# Tuning a nanobody against a PIN domain protein

The target is a PIN domain protein from the Terrabacteria group: MFVLDASALLAFLQEEPGCQRVEQTLGQGVVSAANWSEVIQKLISRGADVSLATNLLFSYGLKVREVSESDAVAAAQMWQPGTSLSLGDRLCLALGKRLNATVLTADKAWGEGNGIEQIR

The starting nanobody, numbered sequentially along its chain: QWQLVESGGGLVQAGGSLRLSCTASGFTYRLRLMGWYRQTAGNEREWVALILSSGSTAYADSVKGRFTISRDNAKNTVYLQMNSLKPEDTAVYYCTALVIRRKGIWSQYWGQGTPVTVSS

The two are predicted to dock like this:
């Protein structure tokens, strides 16, 4: 099982470097509802047909998971002064921790290791 | 100047077959996917099938096992083989393409549509 952040999903849709790795994981992939909102917002802001992109992702088996209270607490506990990680980023990582799943990202600021995999 | 040109629509008896084709021309952007939607009077366009540049395919549940999408990359043409047609398949079929214009920017384009009528 893999947790994908918004950057990984957008890289797949845009056919950016690492899109093959994302494609391989979509059948076992989940995304936090918080990050799903970010993906949808990006599609809307750029005039893309949201239904086409979402039908593609769901056809692979991608699932959207709700944000739980425990995710919210875990995301708060991950916060540190000076962090570049947004609330959405930390909710993604919290979901990865709760599901004991590898988190895929294209955002270099997340680093690699400790359950985080860079797609490129 | 881009163009999506559909062909192959028409009148067919229930149980029959049609093959739609759609050729994309004049585009200068990277083509991420092509696909088909359909629309009946008074309803929103309904997704039918899509094919990625990689060859991966996806289908709406209502057409799985009856319709097959394929692509000739050399001609930038997609085909929709529609078998075991039912009166419920009666619609205007629209070719669509999702293109990557630049990093972070997608555009979706539509053909003019080709009508399909399935008589009982």
């Amino acid at each position: 099982m893999f947790v994908l952040d918004a950057s990984a999903l957008l890289a797949f849709l845009q056919e950016e470097p690492g899109c093959q790795r994302v494609e391989q994981t979509l059948g076992q992939g989940v995304v936090s509802a918080a990050n799903w909102s970010e993906v949808i917002q990006k599609l809307i802001s750029r005039g893309a047909d949201v239904s086409l992109a979402t039908n593609l992702l769901f056809s692979y088996g991608l699932k959207v998971r709700e944000v739980s209270e425990s995710d919210a607490v875990a995301a708060a506990q991950m916060w540190q002064p000076g962090t570049s990680l947004s609330l959405g980023d930390r909710l993604c990582l919290a979901l990865g921790k709760r599901l004991n799943a590898t988190v895929l990202t294209a955002d270099k600021a997340w680093g690699e290791g400790n359950g985080i995999e860079q797609i490129r | 100047q881009w163009q999506l040109v559909e062909s192959g629509g028409g009148l067919v008896q229930a149980g029959g077959s049609l093959r739609l084709s759609c050729t994309a021309s004049g585009f200068t952007y990277r083509l991420r996917l092509m696909g088909w939607y359909r629309q009946t009077a008074g309803n929103e366009r309904e997704w039918v099938a899509l094919i990625l540049s990689s060859g991966s395919t996806a289908y709406a549940d209502s057409v799985k096992g009856r319709f097959t999408i394929s692509r000739d990359n050399a001609k930038n043409t997609v085909y929709l083989q529609m078998n075991s047609l039912k009166p419920e398949d009666t619609a205007v079929y629209y070719c669509t393409a999702l293109v990557i214009r630049r990093k972070g920017i997608w555009s979706q384009y539509w053909g003019q549509g080709t009508p399909v009528t399935v008589s009982s």

All structures and binding outcomes here are computed predictions, not measurements.

## The CDR loops around target Glu15 and Leu52

What is Ser53→Tyr + Leu98→Val in the binder likely to do to binding?

Prediction: Likely enhance it, though the contacts do not explain why. Tyr53 loses serine's hydrogen bond to target Glu15, and Val98 only grazes target Leu52, which leucine packed against. This variant becomes the current lead.

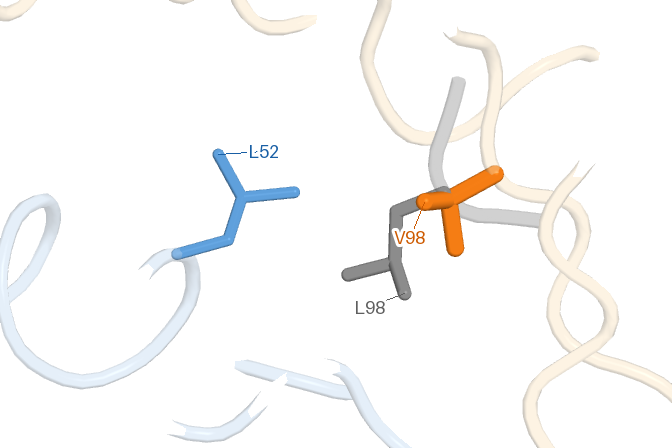
Leu98→Val beside target Leu52, with the old side chain gray, the new one orange and the target blue. Throughout, dashed lines are the polar contacts of just the one model drawn; the text counts only contacts that most of the models share.

If we introduce Arg32→Phe + Trp106→Lys, should we expect the binder to improve?

Prediction: No, expect a steep decline, with no reliable pose. In the current lead, Arg32 hydrogen-bonds to the target backbone at Phe12 and Leu13 and forms a salt bridge with Glu15, while Trp106 rests against target Leu43, Ala48 and Ala53. Phenylalanine cannot supply those polar bonds, and lysine probably suits that nonpolar patch poorly.

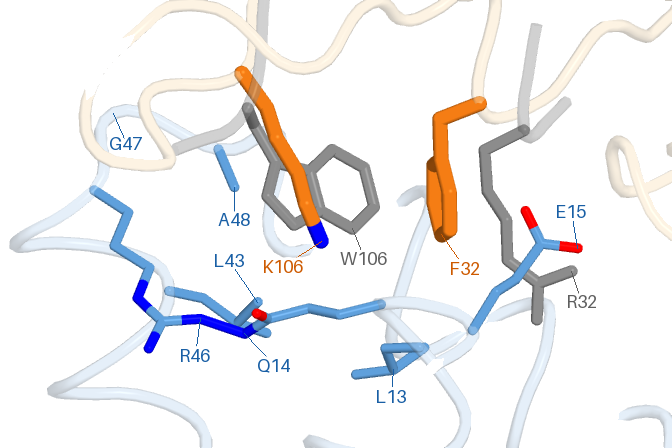
Arg32→Phe + Trp106→Lys near target Leu13, Glu15, Leu43 and Ala48.

## CDR3 beside target Gln14 and Arg46

Would Tyr53→Ser + Gly104→Arg be worth keeping?

Prediction: Yes, binding improves. Ser53 recovers its hydrogen bond to target Glu15. Where glycine offered little, Arg104 lies against target Gln14 and Arg46 and forms a salt bridge with Glu16. Together these gains may outweigh repulsion from target Arg46 and Arg120. Both substitutions carry forward.

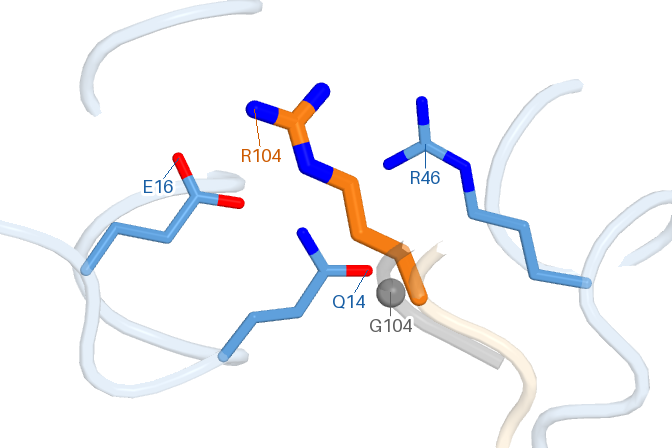
Gly104→Arg with target Gln14, Glu16 and Arg46.

Say we engineer Arg104→Gly + Ile105→Gly into the binder. Gain, loss, or no real change?

Prediction: A large loss. Gly104 makes a backbone hydrogen bond to target Gln14 but lacks arginine's packing and salt bridge, and Gly105 gives up most of isoleucine's contact with target Arg46. Adjacent glycines may also loosen the loop. The current lead stands.

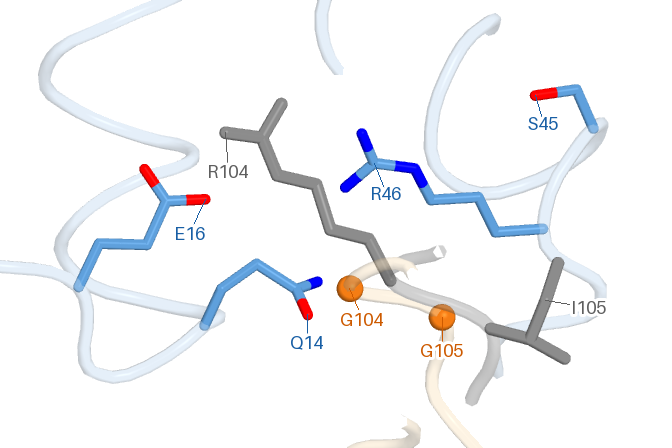
Arg104→Gly + Ile105→Gly near target Gln14, Glu16 and Arg46.

## CDR1 and its neighbours along target Phe12 to Glu15

What is Arg32→Gln + Leu50→Trp likely to do to binding?

Prediction: Likely diminish it greatly, and no dependable pose emerges. Shorter, neutral glutamine may miss the target backbone that Arg32 reaches, while tryptophan may crowd the spot where Leu50 meets target Leu52 and Leu56. Neither is kept.

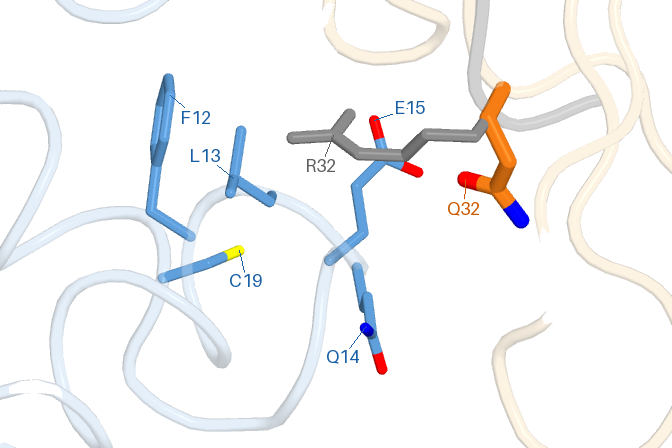
Arg32→Gln facing target Phe12, Leu13 and Glu15.

Should we expect Arg32→Leu + Val98→Leu to improve the binder?

Prediction: No, expect a sharp decline. Leu98 regains packing against target Leu52, and Leu32 still touches target Glu15. However, a hydrocarbon side chain cannot replace arginine's hydrogen bonds to the target backbone, a plausible reason for the drop.

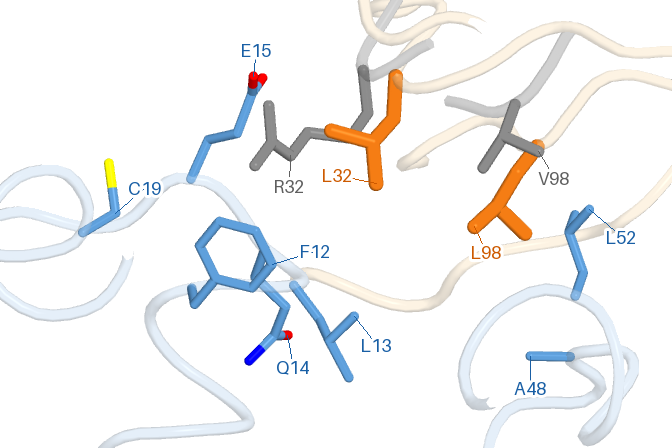
Arg32→Leu + Val98→Leu with target Phe12, Leu13, Glu15 and Leu52.

If Arg32→Tyr + Ser53→Arg were adopted, would the pair be worth keeping?

Prediction: No, binding declines greatly. Arg53 turns serine's hydrogen bond with target Glu15 into a salt bridge, but Tyr32 bonds to the target backbone only at Phe12, merely packing against Leu13. A nearby positive charge apparently cannot stand in for Arg32.

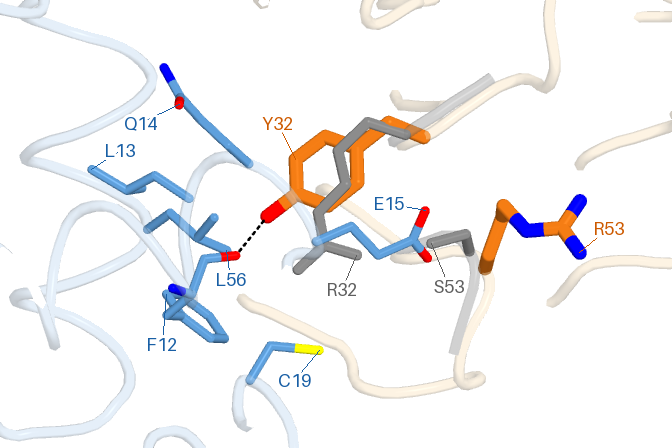
Arg32→Tyr + Ser53→Arg around target Phe12, Leu13 and Glu15.

## CDR2 at target Glu23, CDR3 at target Gln14

Say we make Ser54→Asn + Ile100→Gln. Gain, loss, or no real change?

Prediction: A large loss. Asn54 hydrogen-bonds to target Glu23, which serine only brushed, but Gln100 loses isoleucine's packing against target Gln14. Binder Arg104 also lets go of target Gln14 and Glu16, so a disturbed CDR3 may outweigh the new bond.

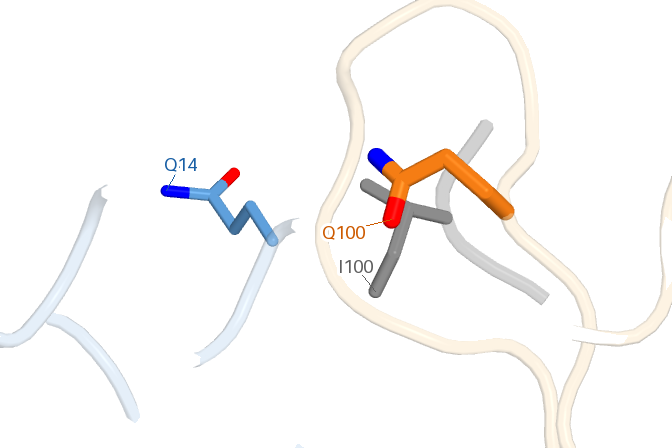
Ile100→Gln beside target Gln14.

How is Ser54→His + Trp106→Met likely to affect binding?

Prediction: Likely weaken it severely. His54 gains a hydrogen bond to target Glu23. Yet Trp106 spans target Leu13, Gln14, Leu43 and Ala48, and methionine retains only Leu13. Being nonpolar may not be enough without the broad ring.

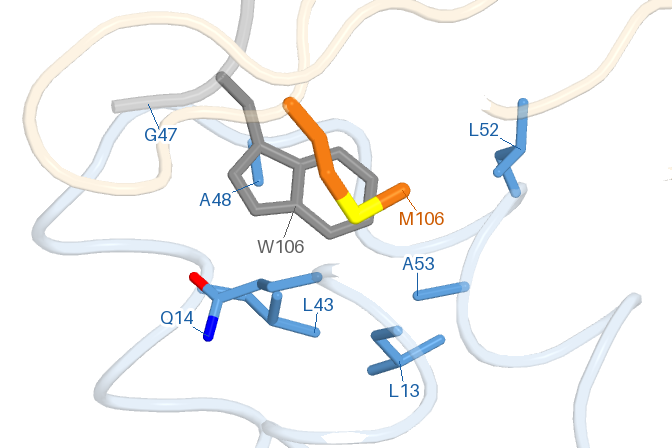
Trp106→Met among target Leu13, Gln14, Leu43 and Ala48.

If we introduce Ile100→Thr + Arg104→Trp, should the binder improve?

Prediction: Yes, improvement is expected. Trp104 gives up the salt bridge to target Glu16 but spreads across target Leu10, Gln14, Lys42, Leu43 and Arg46. A neutral ring plausibly suits the hydrocarbon stretches of these side chains while avoiding charge repulsion. Thr100 leaves target Gln14 and just skims Glu15.

The pose also shifts, bringing binder Leu33 onto target Leu56 and binder Trp47 onto target Ser59. Neither substitution can be credited alone, and both join the current lead.

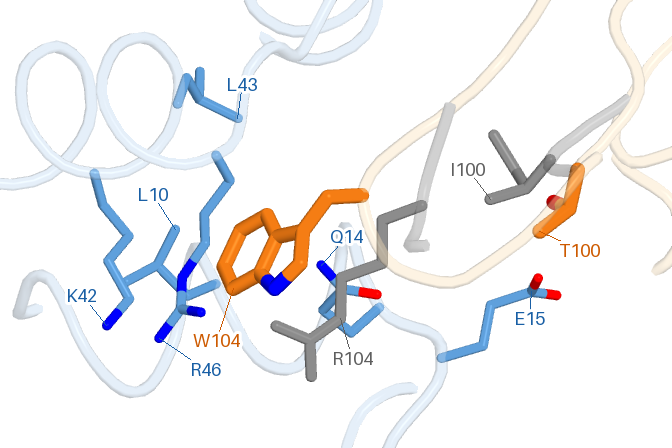
Ile100→Thr + Arg104→Trp near target Leu10, Gln14, Lys42, Leu43 and Arg46, with the old binder overlaid on the new pose.

## CDR1 at target Glu15

Would Arg30→Phe + Arg32→Lys be worth adopting?

Prediction: No, binding falls steeply, and the pose becomes uncertain. Both arginines form salt bridges with target Glu15 in the current lead. Phenylalanine removes a charge, and lysine, though positive, lacks the forked head that probably lets Arg32 engage backbone and glutamate together.

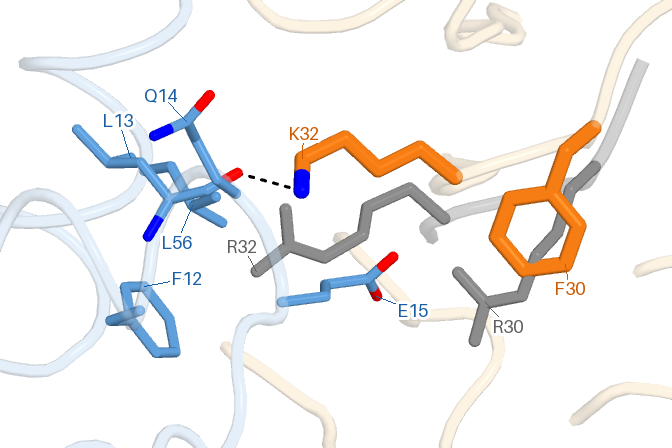
Arg30→Phe + Arg32→Lys by target Phe12, Leu13 and Glu15.

## The surfaces around target Tyr60 and Leu43

Say we build in Ser56→Thr + Trp106→Arg. Gain, loss, or no real change?

Prediction: A heavy loss. The pose moves, and neither new residue holds a lasting contact. Gone are Ser56's contacts with target Glu23 and Tyr60, and Trp106's with target Leu13, Leu43 and Ala48, a patch unlikely to welcome a charge.

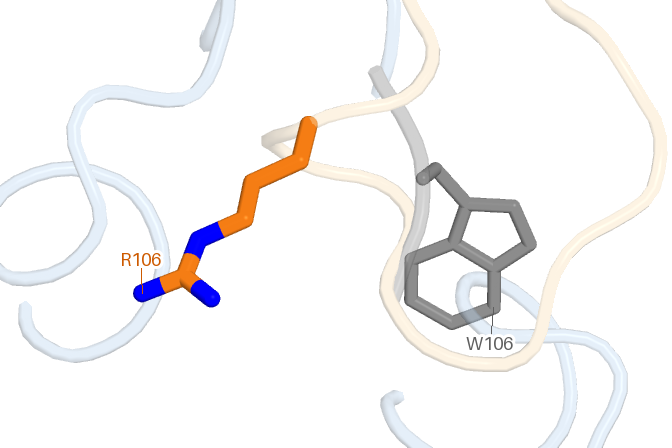
Trp106→Arg, with the old binder overlaid on the new pose.

What is Leu50→Ile + Ala58→Gly likely to do to binding?

Prediction: Likely diminish it greatly. Ile50 lies against target Ser59 and Tyr60 but loses leucine's backbone hydrogen bond to that tyrosine. Gly58 lacks the methyl group that met the same residue. This surface seems sensitive to small changes in shape.

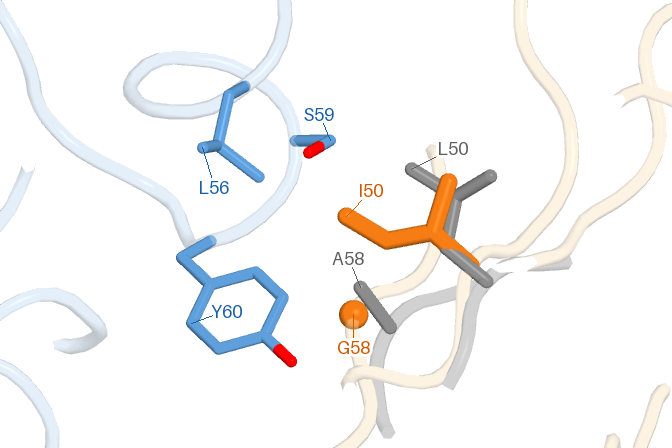
Leu50→Ile + Ala58→Gly with target Leu56, Ser59 and Tyr60.

Should we expect improvement from Leu50→Val + Trp106→Val?

Prediction: No, expect a large decline. Without a trustworthy pose the cause is uncertain, but valine may be too short to reach target Tyr60 from position 50, or to cover target Leu13, Leu43 and Ala48 from position 106.

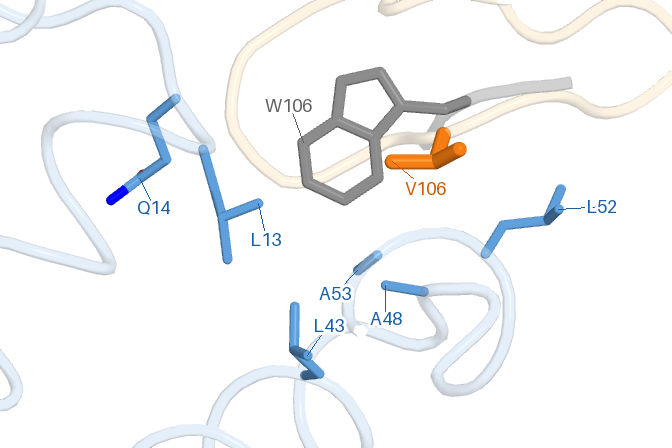
Trp106→Val near target Leu13, Leu43 and Ala48.

## The surfaces around target Phe12 and Leu10

If Arg32→Lys + Ser54→Phe were adopted, would this step be worth keeping?

Prediction: No, binding declines sharply. Phe54 trades serine's hydrogen bond for packing against target Cys19, Gln20 and Glu23. Lys32 keeps the bond to target Phe12's backbone and touches Leu56, but loses Leu13 and Glu15. Charge alone again seems insufficient.

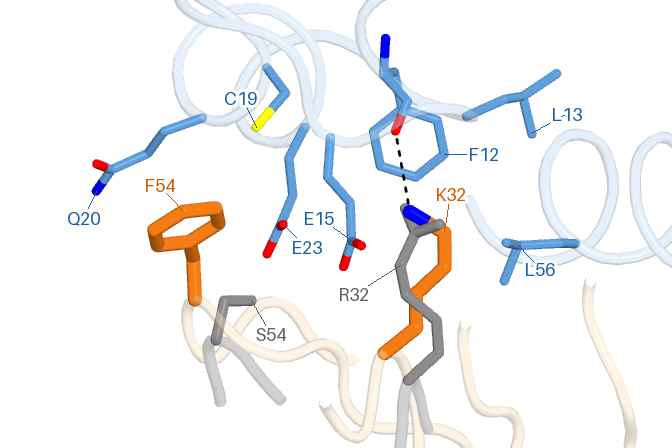
Arg32→Lys + Ser54→Phe with target Phe12, Glu15, Cys19, Gln20 and Glu23.

Say we try Leu52→His + Trp104→Met in the binder. Gain, loss, or no real change?

Prediction: A large loss. His52 hydrogen-bonds to target Ser59 and still meets Tyr60, but drops leucine's packing against target Phe12 and Glu23. Met104 keeps most of tryptophan's partners but misses target Leu10. Thinner packing at either site could be responsible.

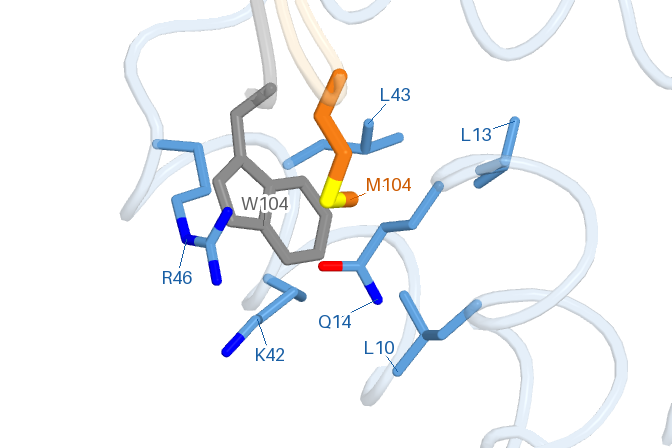
Trp104→Met among target Leu10, Gln14, Lys42, Leu43 and Arg46.

What is Arg32→Tyr + Ala58→Lys likely to do to binding?

Prediction: Likely reduce it severely. Tyr32 bonds to the target backbone at Leu13 but forfeits the Phe12 bond and the Glu15 salt bridge. Lys58 touches target Tyr60 as alanine did, yet binder Leu50 loses hold of that tyrosine. Both losses may matter.

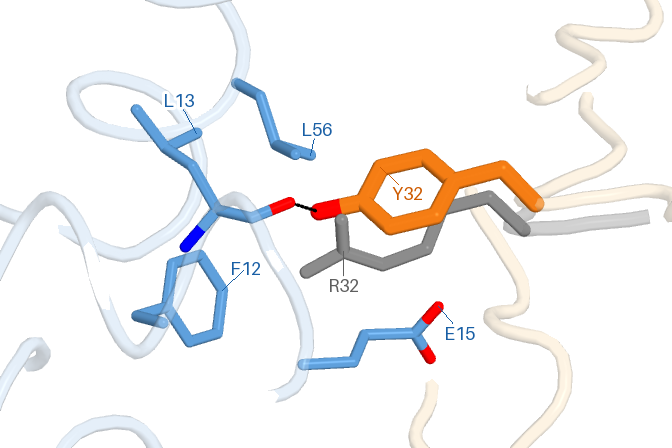
Arg32→Tyr beside target Phe12, Leu13, Glu15 and Leu56.

## What this target wants

The best design in the series carries Leu98→Val + Ile100→Thr + Gly104→Trp and is predicted to bind far better than the start, with a confidently modelled interface.

Its sequence: QWQLVESGGGLVQAGGSLRLSCTASGFTYRLRLMGWYRQTAGNEREWVALILSSGSTAYADSVKGRFTISRDNAKNTVYLQMNSLKPEDTAVYYCTAVVTRRKWIWSQYWGQGTPVTVSS

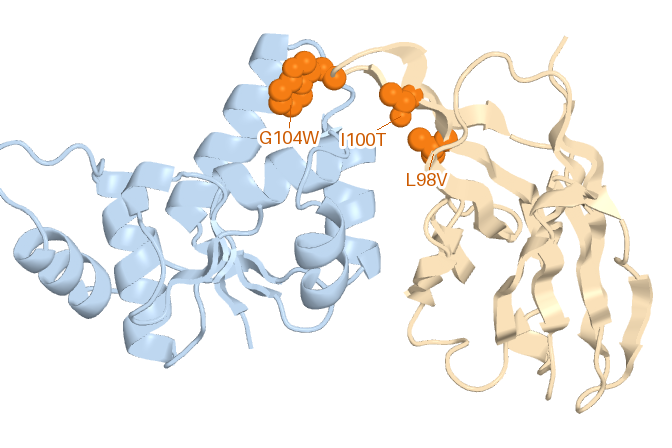
The whole final complex, with the target pale blue, the binder pale orange and side chains that differ from the start as orange spheres.

Because every step pairs substitutions, single-position preferences are inferences. The predictions most consistently favor arginine at binder position 32, joining the target's Phe12 and Leu13 backbone to Glu15, and tryptophan at 106, covering target Leu13, Leu43 and Ala48. Every variant replacing either fares far worse.

They also favor a broad, neutral ring at 104, against target Leu10, Lys42 and Arg46, and keeping Arg30 opposite target Glu15. Around target Tyr60, the preferred binder residues are Leu50, Leu52 and the small Ser56 and Ala58.

The predictions argue against charged or smaller side chains at 106, adjacent glycines at 104 and 105, and reshaping Leu50. Added contacts at binder position 53 or 54 do not make up for losses at 32 or 106 in any variant tried.